The target is a DUF1858 domain-containing protein from Halobacteroidaceae.

Target sequence: MKIKKDMYVLDVLKEYPEVKKVLSDYGLSCSGCLGVDSAQIEEIAFNHEIDLESLLADLNKAVEKMEEKEE

Starting nanobody sequence: QVQLVETGGGLVQAGGSLRLSCAASGNTEYIDAEGWFRQAPGKQRELVAAIFSSGRITYADSVKGRFTISRDNTKGSVYLQMNSLKPEDTAVYYCAARLDISEYSLKLYWGRGTQVTVSS

Structure prediction before any mutation:
Amino acid sequence: MKIKKDMYVLDVLKEYPEVKKVLSDYGLSCSGCLGVDSAQIEEIAFNHEIDLESLLADLNKAVEKMEEKEE
Amino acid sequence: QVQLVETGGGLVQAGGSLRLSCAASGNTEYIDAEGWFRQAPGKQRELVAAIFSSGRITYADSVKGRFTISRDNTKGSVYLQMNSLKPEDTAVYYCAARLDISEYSLKLYWGRGTQVTVSS
Repeated sequence: MKIKKDMYVLDVLKEYPEVKKVLSDYGLSCSGCLGVDSAQIEEIAFNHEIDLESLLADLNKAVEKMEEKEE
Repeated sequence: QVQLVETGGGLVQAGGSLRLSCAASGNTEYIDAEGWFRQAPGKQRELVAAIFSSGRITYADSVKGRFTISRDNTKGSVYLQMNSLKPEDTAVYYCAARLDISEYSLKLYWGRGTQVTVSS
């Protein structure tokens, strides 16, 4: 599992741009929401009442699908 | 599992102060995040303040500089000090806690809420 709960959202977006859609689907596409540059994944999940287990699973699925395309 | 009980709500005049307390019981050793949310009539519930096991703290922009979240690890209690209260702070305030029992079992628990009413 490449994306973990203590990673910073900005760092994850820089390394795995493909996760932007997943964050958007959870309602995290507004500039104020993504303006939490210093926020960890576990923090944005709590702050926005998002199920952390589901968010992590969906983020890692997006990364796994992109790796399959790059083969 | 945890049970959360909020106290300290009430009626206060604008400019006044209140201190909310959240007492947690049960499997409190697994709590990795605690915080306060509020819901005004006809509005969606929103974050007010959060404190994480790392020591990091988050505040909603609307309360920064006026509200302070703190934790008393000896009592296992979380507090919200609310200063310079405004009528728009009127809401039911909910305590919430997330338990990290394992990296695959992350549960969110809620208190029943306490009413805060700020009169002009």

All structures and changes in binding described here are computed predictions, not laboratory measurements.

T58->N, in the binder's CDR2, is predicted to strengthen binding. The threonine rests against target N47, whereas the asparagine forms a hydrogen bond with it. Amide side chains can both donate and accept hydrogen bonds, so the pairing is chemically reasonable, though it may not be the cause of the gain. This becomes the working design.

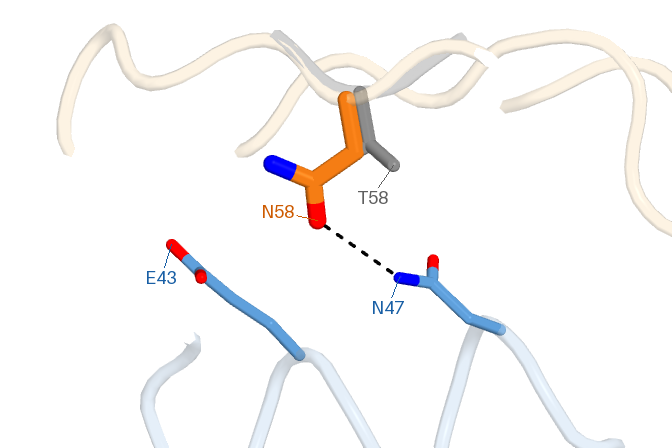
T58->N beside target E43 and N47, with the old side chain in gray, the new one in orange and target residues in blue. The close-ups each come from a single predicted structure, whose polar contacts are dashed; the text counts only contacts that most of the models share.

R56->T/R98->H ranks far lower than the working design. In CDR2, R56 forms a salt bridge with target E43 and a hydrogen bond to the backbone of target S38. In CDR3, R98 pairs with target E42, bonds to its backbone and lies against target F46. The variant has no reliable docked position, probably because neither replacement offers arginine's reach or dependable positive charge to this acidic patch. Both arginines stay.

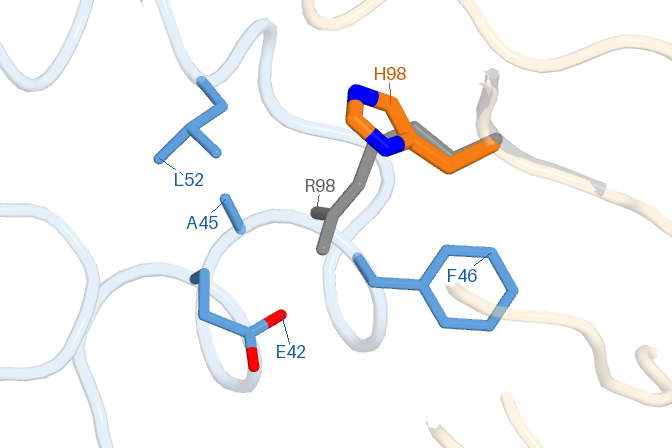
R98->H laid onto the earlier pose, with target E42, A45, F46 and L52.

N58->T/Y104->G is predicted to weaken binding and is dropped. The restored threonine also hydrogen-bonds to target N47 here, and CDR3 position 104 only grazes target E53 as either tyrosine or glycine. Binder D32 comes close to the like charge of target E42, but the contacts at the substituted positions do not explain the decline.

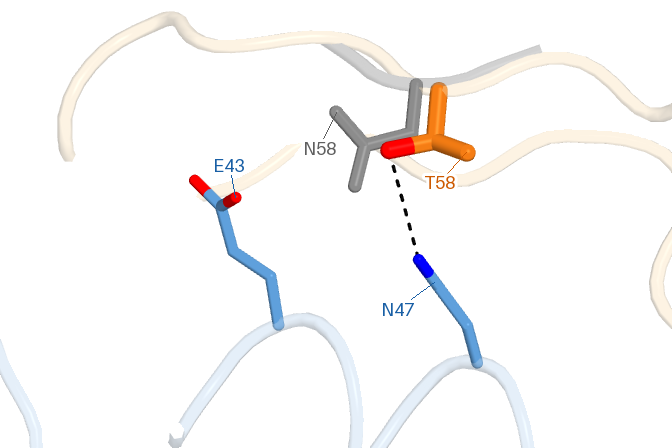
N58->T with target E43 and N47.

With F52->Y/L106->P, predicted binding is much weaker, and the pair is discarded. Binder F52, in CDR2, lies against target E43 and F46, while L106 in CDR3 meets target L52. The variant cannot be placed with confidence. An added hydroxyl may be hard to accommodate, or proline may distort the loop.

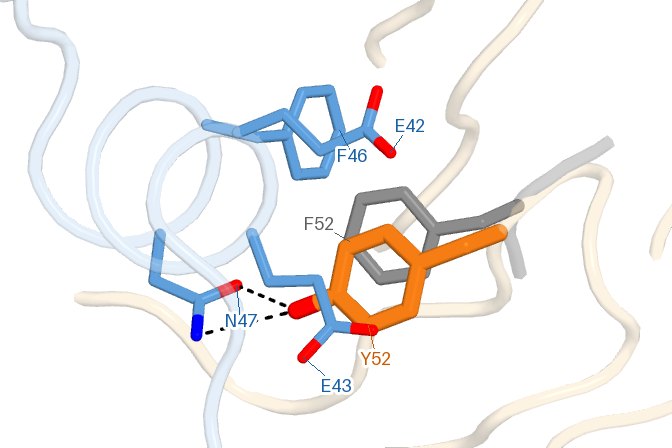
F52->Y among target E42, E43, F46 and N47.

A50->T, in CDR2, is predicted to be very harmful. The alanine's methyl group touches target F46, and with threonine no dependable complex emerges. A branched, partly polar side chain probably fits poorly so close to the aromatic ring. The working design keeps alanine.

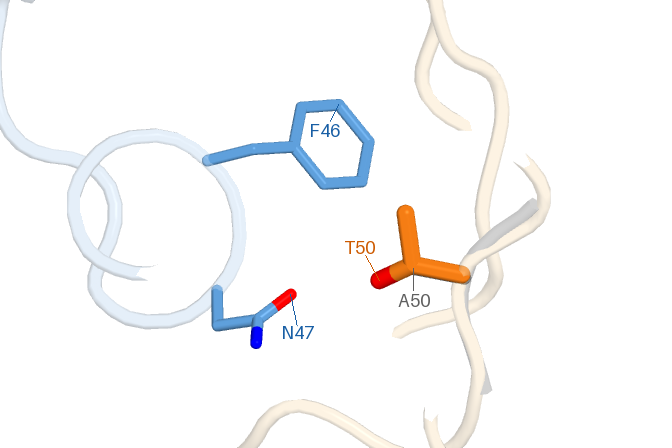
A50->T laid onto the earlier pose, near target F46 and N47.

E34->M/L106->Y ranks higher. In CDR1, position 34 only brushes target F46 before and after, although methionine removes a negative charge near that ring. In CDR3, Y106 keeps the leucine's contact with target L52, adds one with E42 and hydrogen-bonds to the backbone of F46. Packing also shifts elsewhere, with binder A96 gaining contact with target F46 and binder A33 losing it. The tyrosine's reach, the lost charge or both could account for the gain, and both substitutions are carried forward.

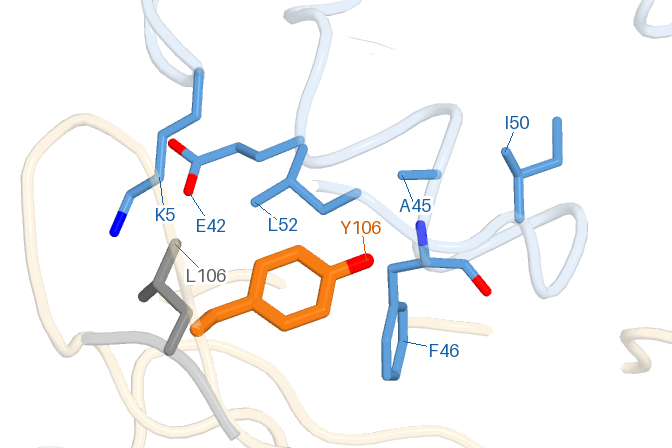
L106->Y with the old binder laid onto the new pose, near target E42, F46 and L52.

F52->L/R98->G is predicted to impair binding severely and is not kept. Binder F52 and R98 both touch target F46, and R98 also supplies the salt bridge to target E42. Leucine lacks the flat aromatic face and glycine has no side chain, so either loss could explain why the variant finds no convincing fit.

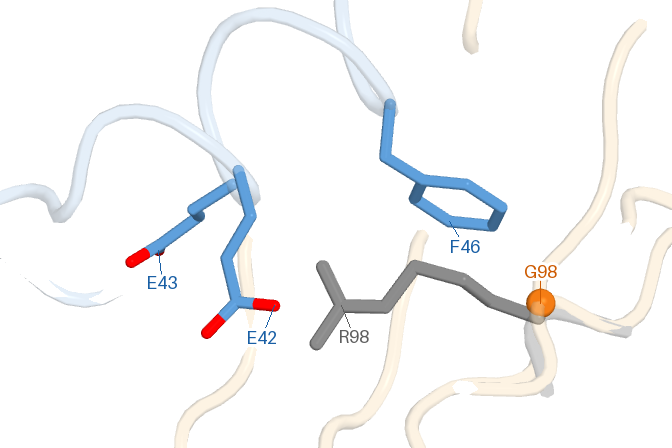
R98->G laid onto the earlier pose, with target E42, E43 and F46.

The design with A96->M ranks far lower, so alanine stays. At the base of CDR3, A96 sits directly against target F46, and the methionine variant's placement is uncertain. Since methionine is also hydrophobic, its bulk is the likelier problem: it may take up room the target's ring needs.

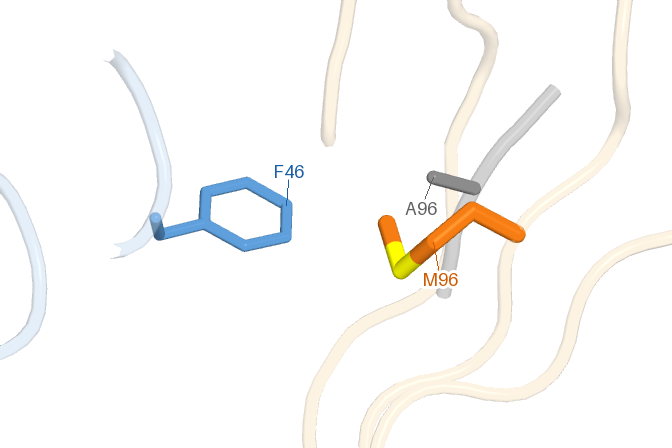
A96->M next to target F46.

R98->Q/S105->N, both in CDR3, is predicted to weaken binding greatly and is set aside. Glutamine can form hydrogen bonds but cannot reproduce the salt bridge from R98 to target E42. Binder S105 touches target E53 and bonds through its backbone to target K5. Losing the charge is a plausible cause, but there is no trustworthy complex to inspect, and the asparagine may contribute.

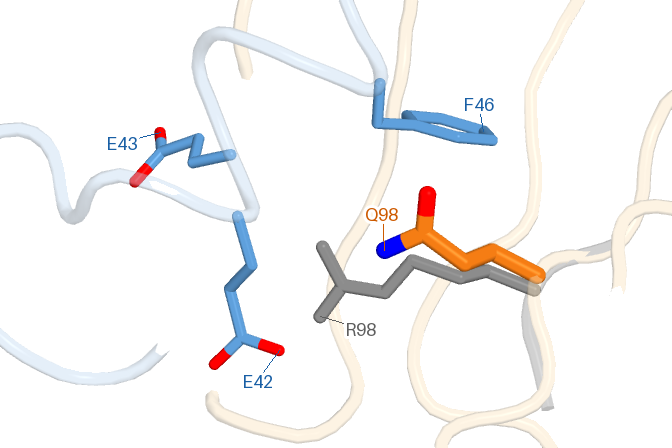
R98->Q laid onto the earlier pose, beside target E42, E43 and F46.

A50->L ranks far below the working design, which stays unchanged. Leucine replaces the methyl group facing target F46 with a much larger nonpolar group, and no clear binding mode results. With threonine and leucine both faring badly, size seems to matter more than polarity here.

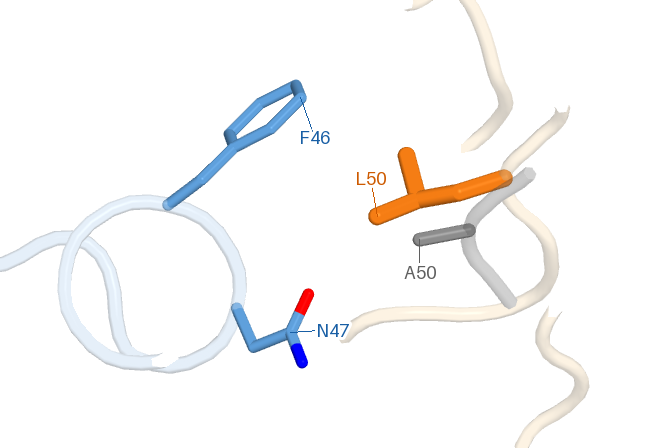
A50->L with target F46 and N47.

L108->G, late in CDR3, is predicted to be strongly harmful. The leucine is part of the hydrophobic surface around target F46, and without it the binder is not reliably docked. Glycine probably leaves a gap beside the ring and may also loosen the loop. L108 is retained.

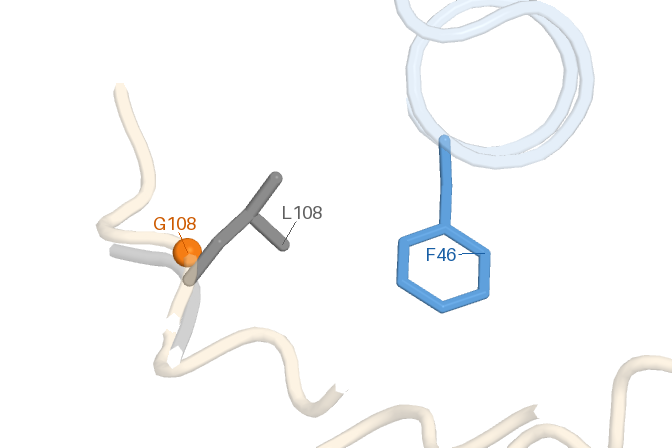
L108->G beside target F46.

For F52->Q/S105->Y, the prediction is much weaker binding, and neither substitution is adopted. Glutamine puts a polar amide where binder F52 meets target E43 and F46, while tyrosine puts a large ring where the serine meets target E53. Lost aromatic packing or new crowding could be responsible, but the modelled arrangement is too uncertain to tell.

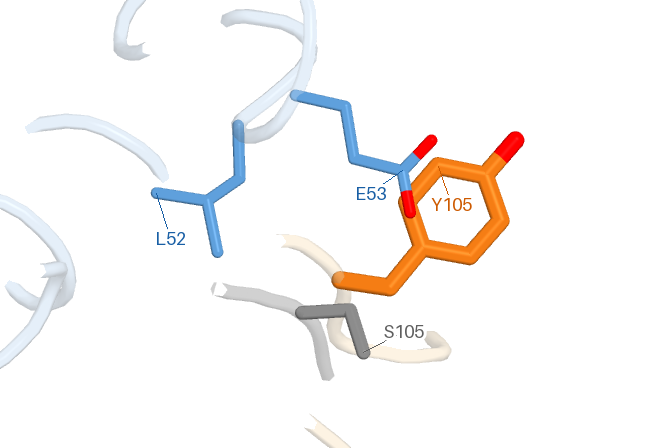
S105->Y laid onto the earlier pose, with target L52 and E53.

F52->N/R98->G ranks far lower and is discarded. It removes the binder's ring from beside target E43 and F46, along with the arginine that pairs with target E42, and yields no credible complex. A short polar residue at 52 evidently does not rescue a design with G98, just as leucine does not.

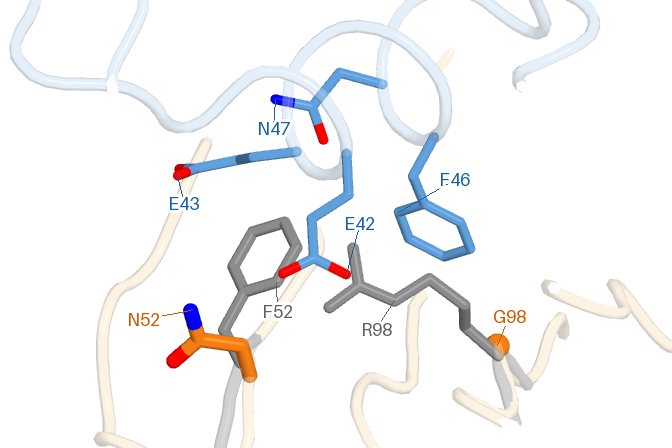
F52->N/R98->G laid onto the earlier pose, among target E42, E43, F46 and N47.

F52->L/Y104->M is predicted to impair binding sharply. In the working design, binder Y104 now hydrogen-bonds to the backbone of target M1 and rests against target M1, K4 and L56. Methionine has neither its ring nor its hydroxyl, and leucine at 52 again removes an aromatic partner of target F46. Either change may underlie the variant's uncertain placement, and both aromatic residues stay.

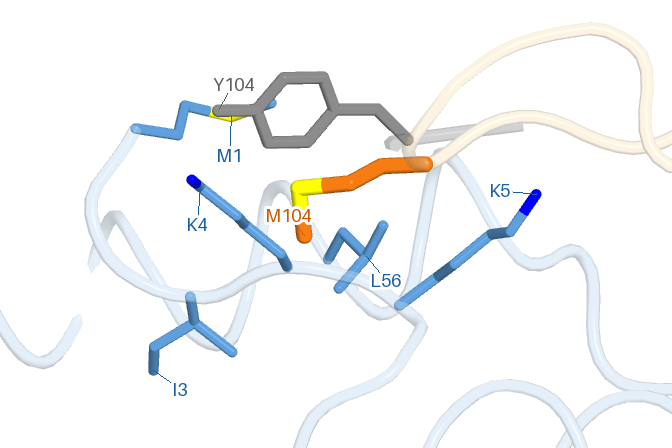
Y104->M laid onto the earlier pose, near target M1, K4, K5 and L56.

D100->Q/S105->R, in CDR3, is predicted to improve binding. R105 keeps the serine's contact with target E53 and adds a salt bridge to it. Q100 gives up the aspartate's salt bridge with target K5 and hardly reaches that lysine, but binder D32 now pairs with it instead. Binder A33 and F37 gain contacts with target F46 and N47, respectively, while binder S102 and E103 lose theirs with target K5 and K4. The new charge pair may drive the gain, although neither substitution is tested alone. Both enter the working design.

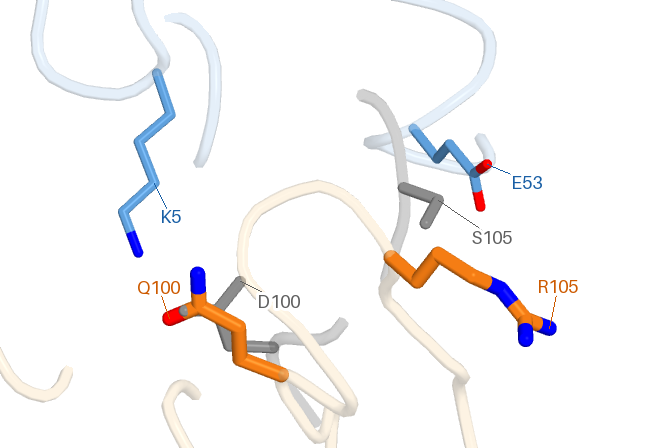
D100->Q/S105->R with the old binder laid onto the new pose, beside target K5 and E53.

G35->N/Y106->R ranks much lower and is not carried forward. Binder G35, in CDR1, lies at the edge of contact with target F46, and Y106 now rests on target L52 and E53. The variant has no well-defined position on the target. Asparagine may crowd the space near F46, or arginine may suit the nonpolar L52 less well than tyrosine does.

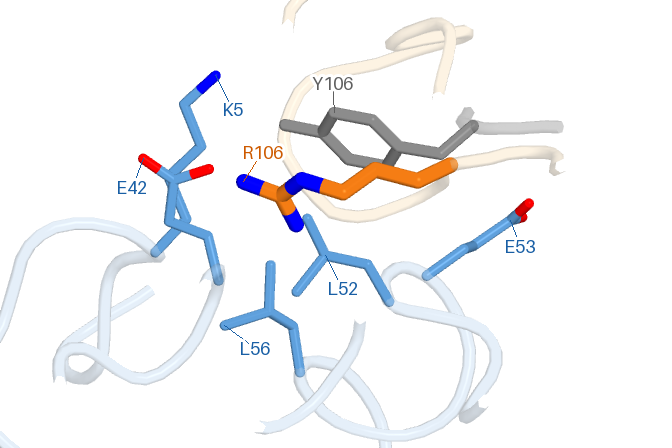
Y106->R laid onto the earlier pose, near target K5, E42, L52 and E53.

The best design overall carries E34->M/T58->N/D100->Q/S105->R/L106->Y and ranks far higher than the starting nanobody, with a confidently predicted interface.

Final sequence: QVQLVETGGGLVQAGGSLRLSCAASGNTEYIDAMGWFRQAPGKQRELVAAIFSSGRINYADSVKGRFTISRDNTKGSVYLQMNSLKPEDTAVYYCAARLQISEYRYKLYWGRGTQVTVSS

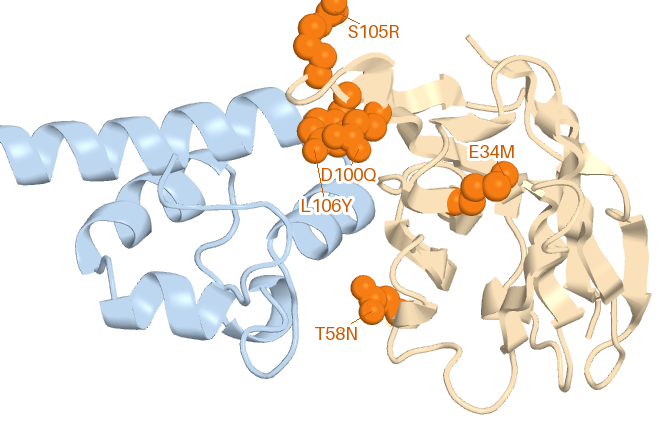
The final complex, with the target in pale blue, the binder in pale orange and side chains that differ from the start as orange spheres.

The predictions favor a binder that encloses target F46, using small side chains at A33, A50 and A96 and larger hydrophobic ones at F37, F52 and L108. Single substitutions give the clearest guidance: avoid enlarging A50 or A96, and avoid stripping the side chain from L108. Phenylalanine is the safest choice at binder position 52, though every replacement there comes with a second substitution.

Around that core, the predictions favor long, positive side chains facing the target's glutamates: binder R98 with E42, R56 with E43, framework R45 with E49 and R105 with E53. Every design lacking R98 ranks far lower, again always with another change alongside. The preferred combination also has asparagine at 58 facing target N47, tyrosine at 106 against target L52, and uncharged residues at 34 and 100, with binder D32 supplying an acidic partner for target K5.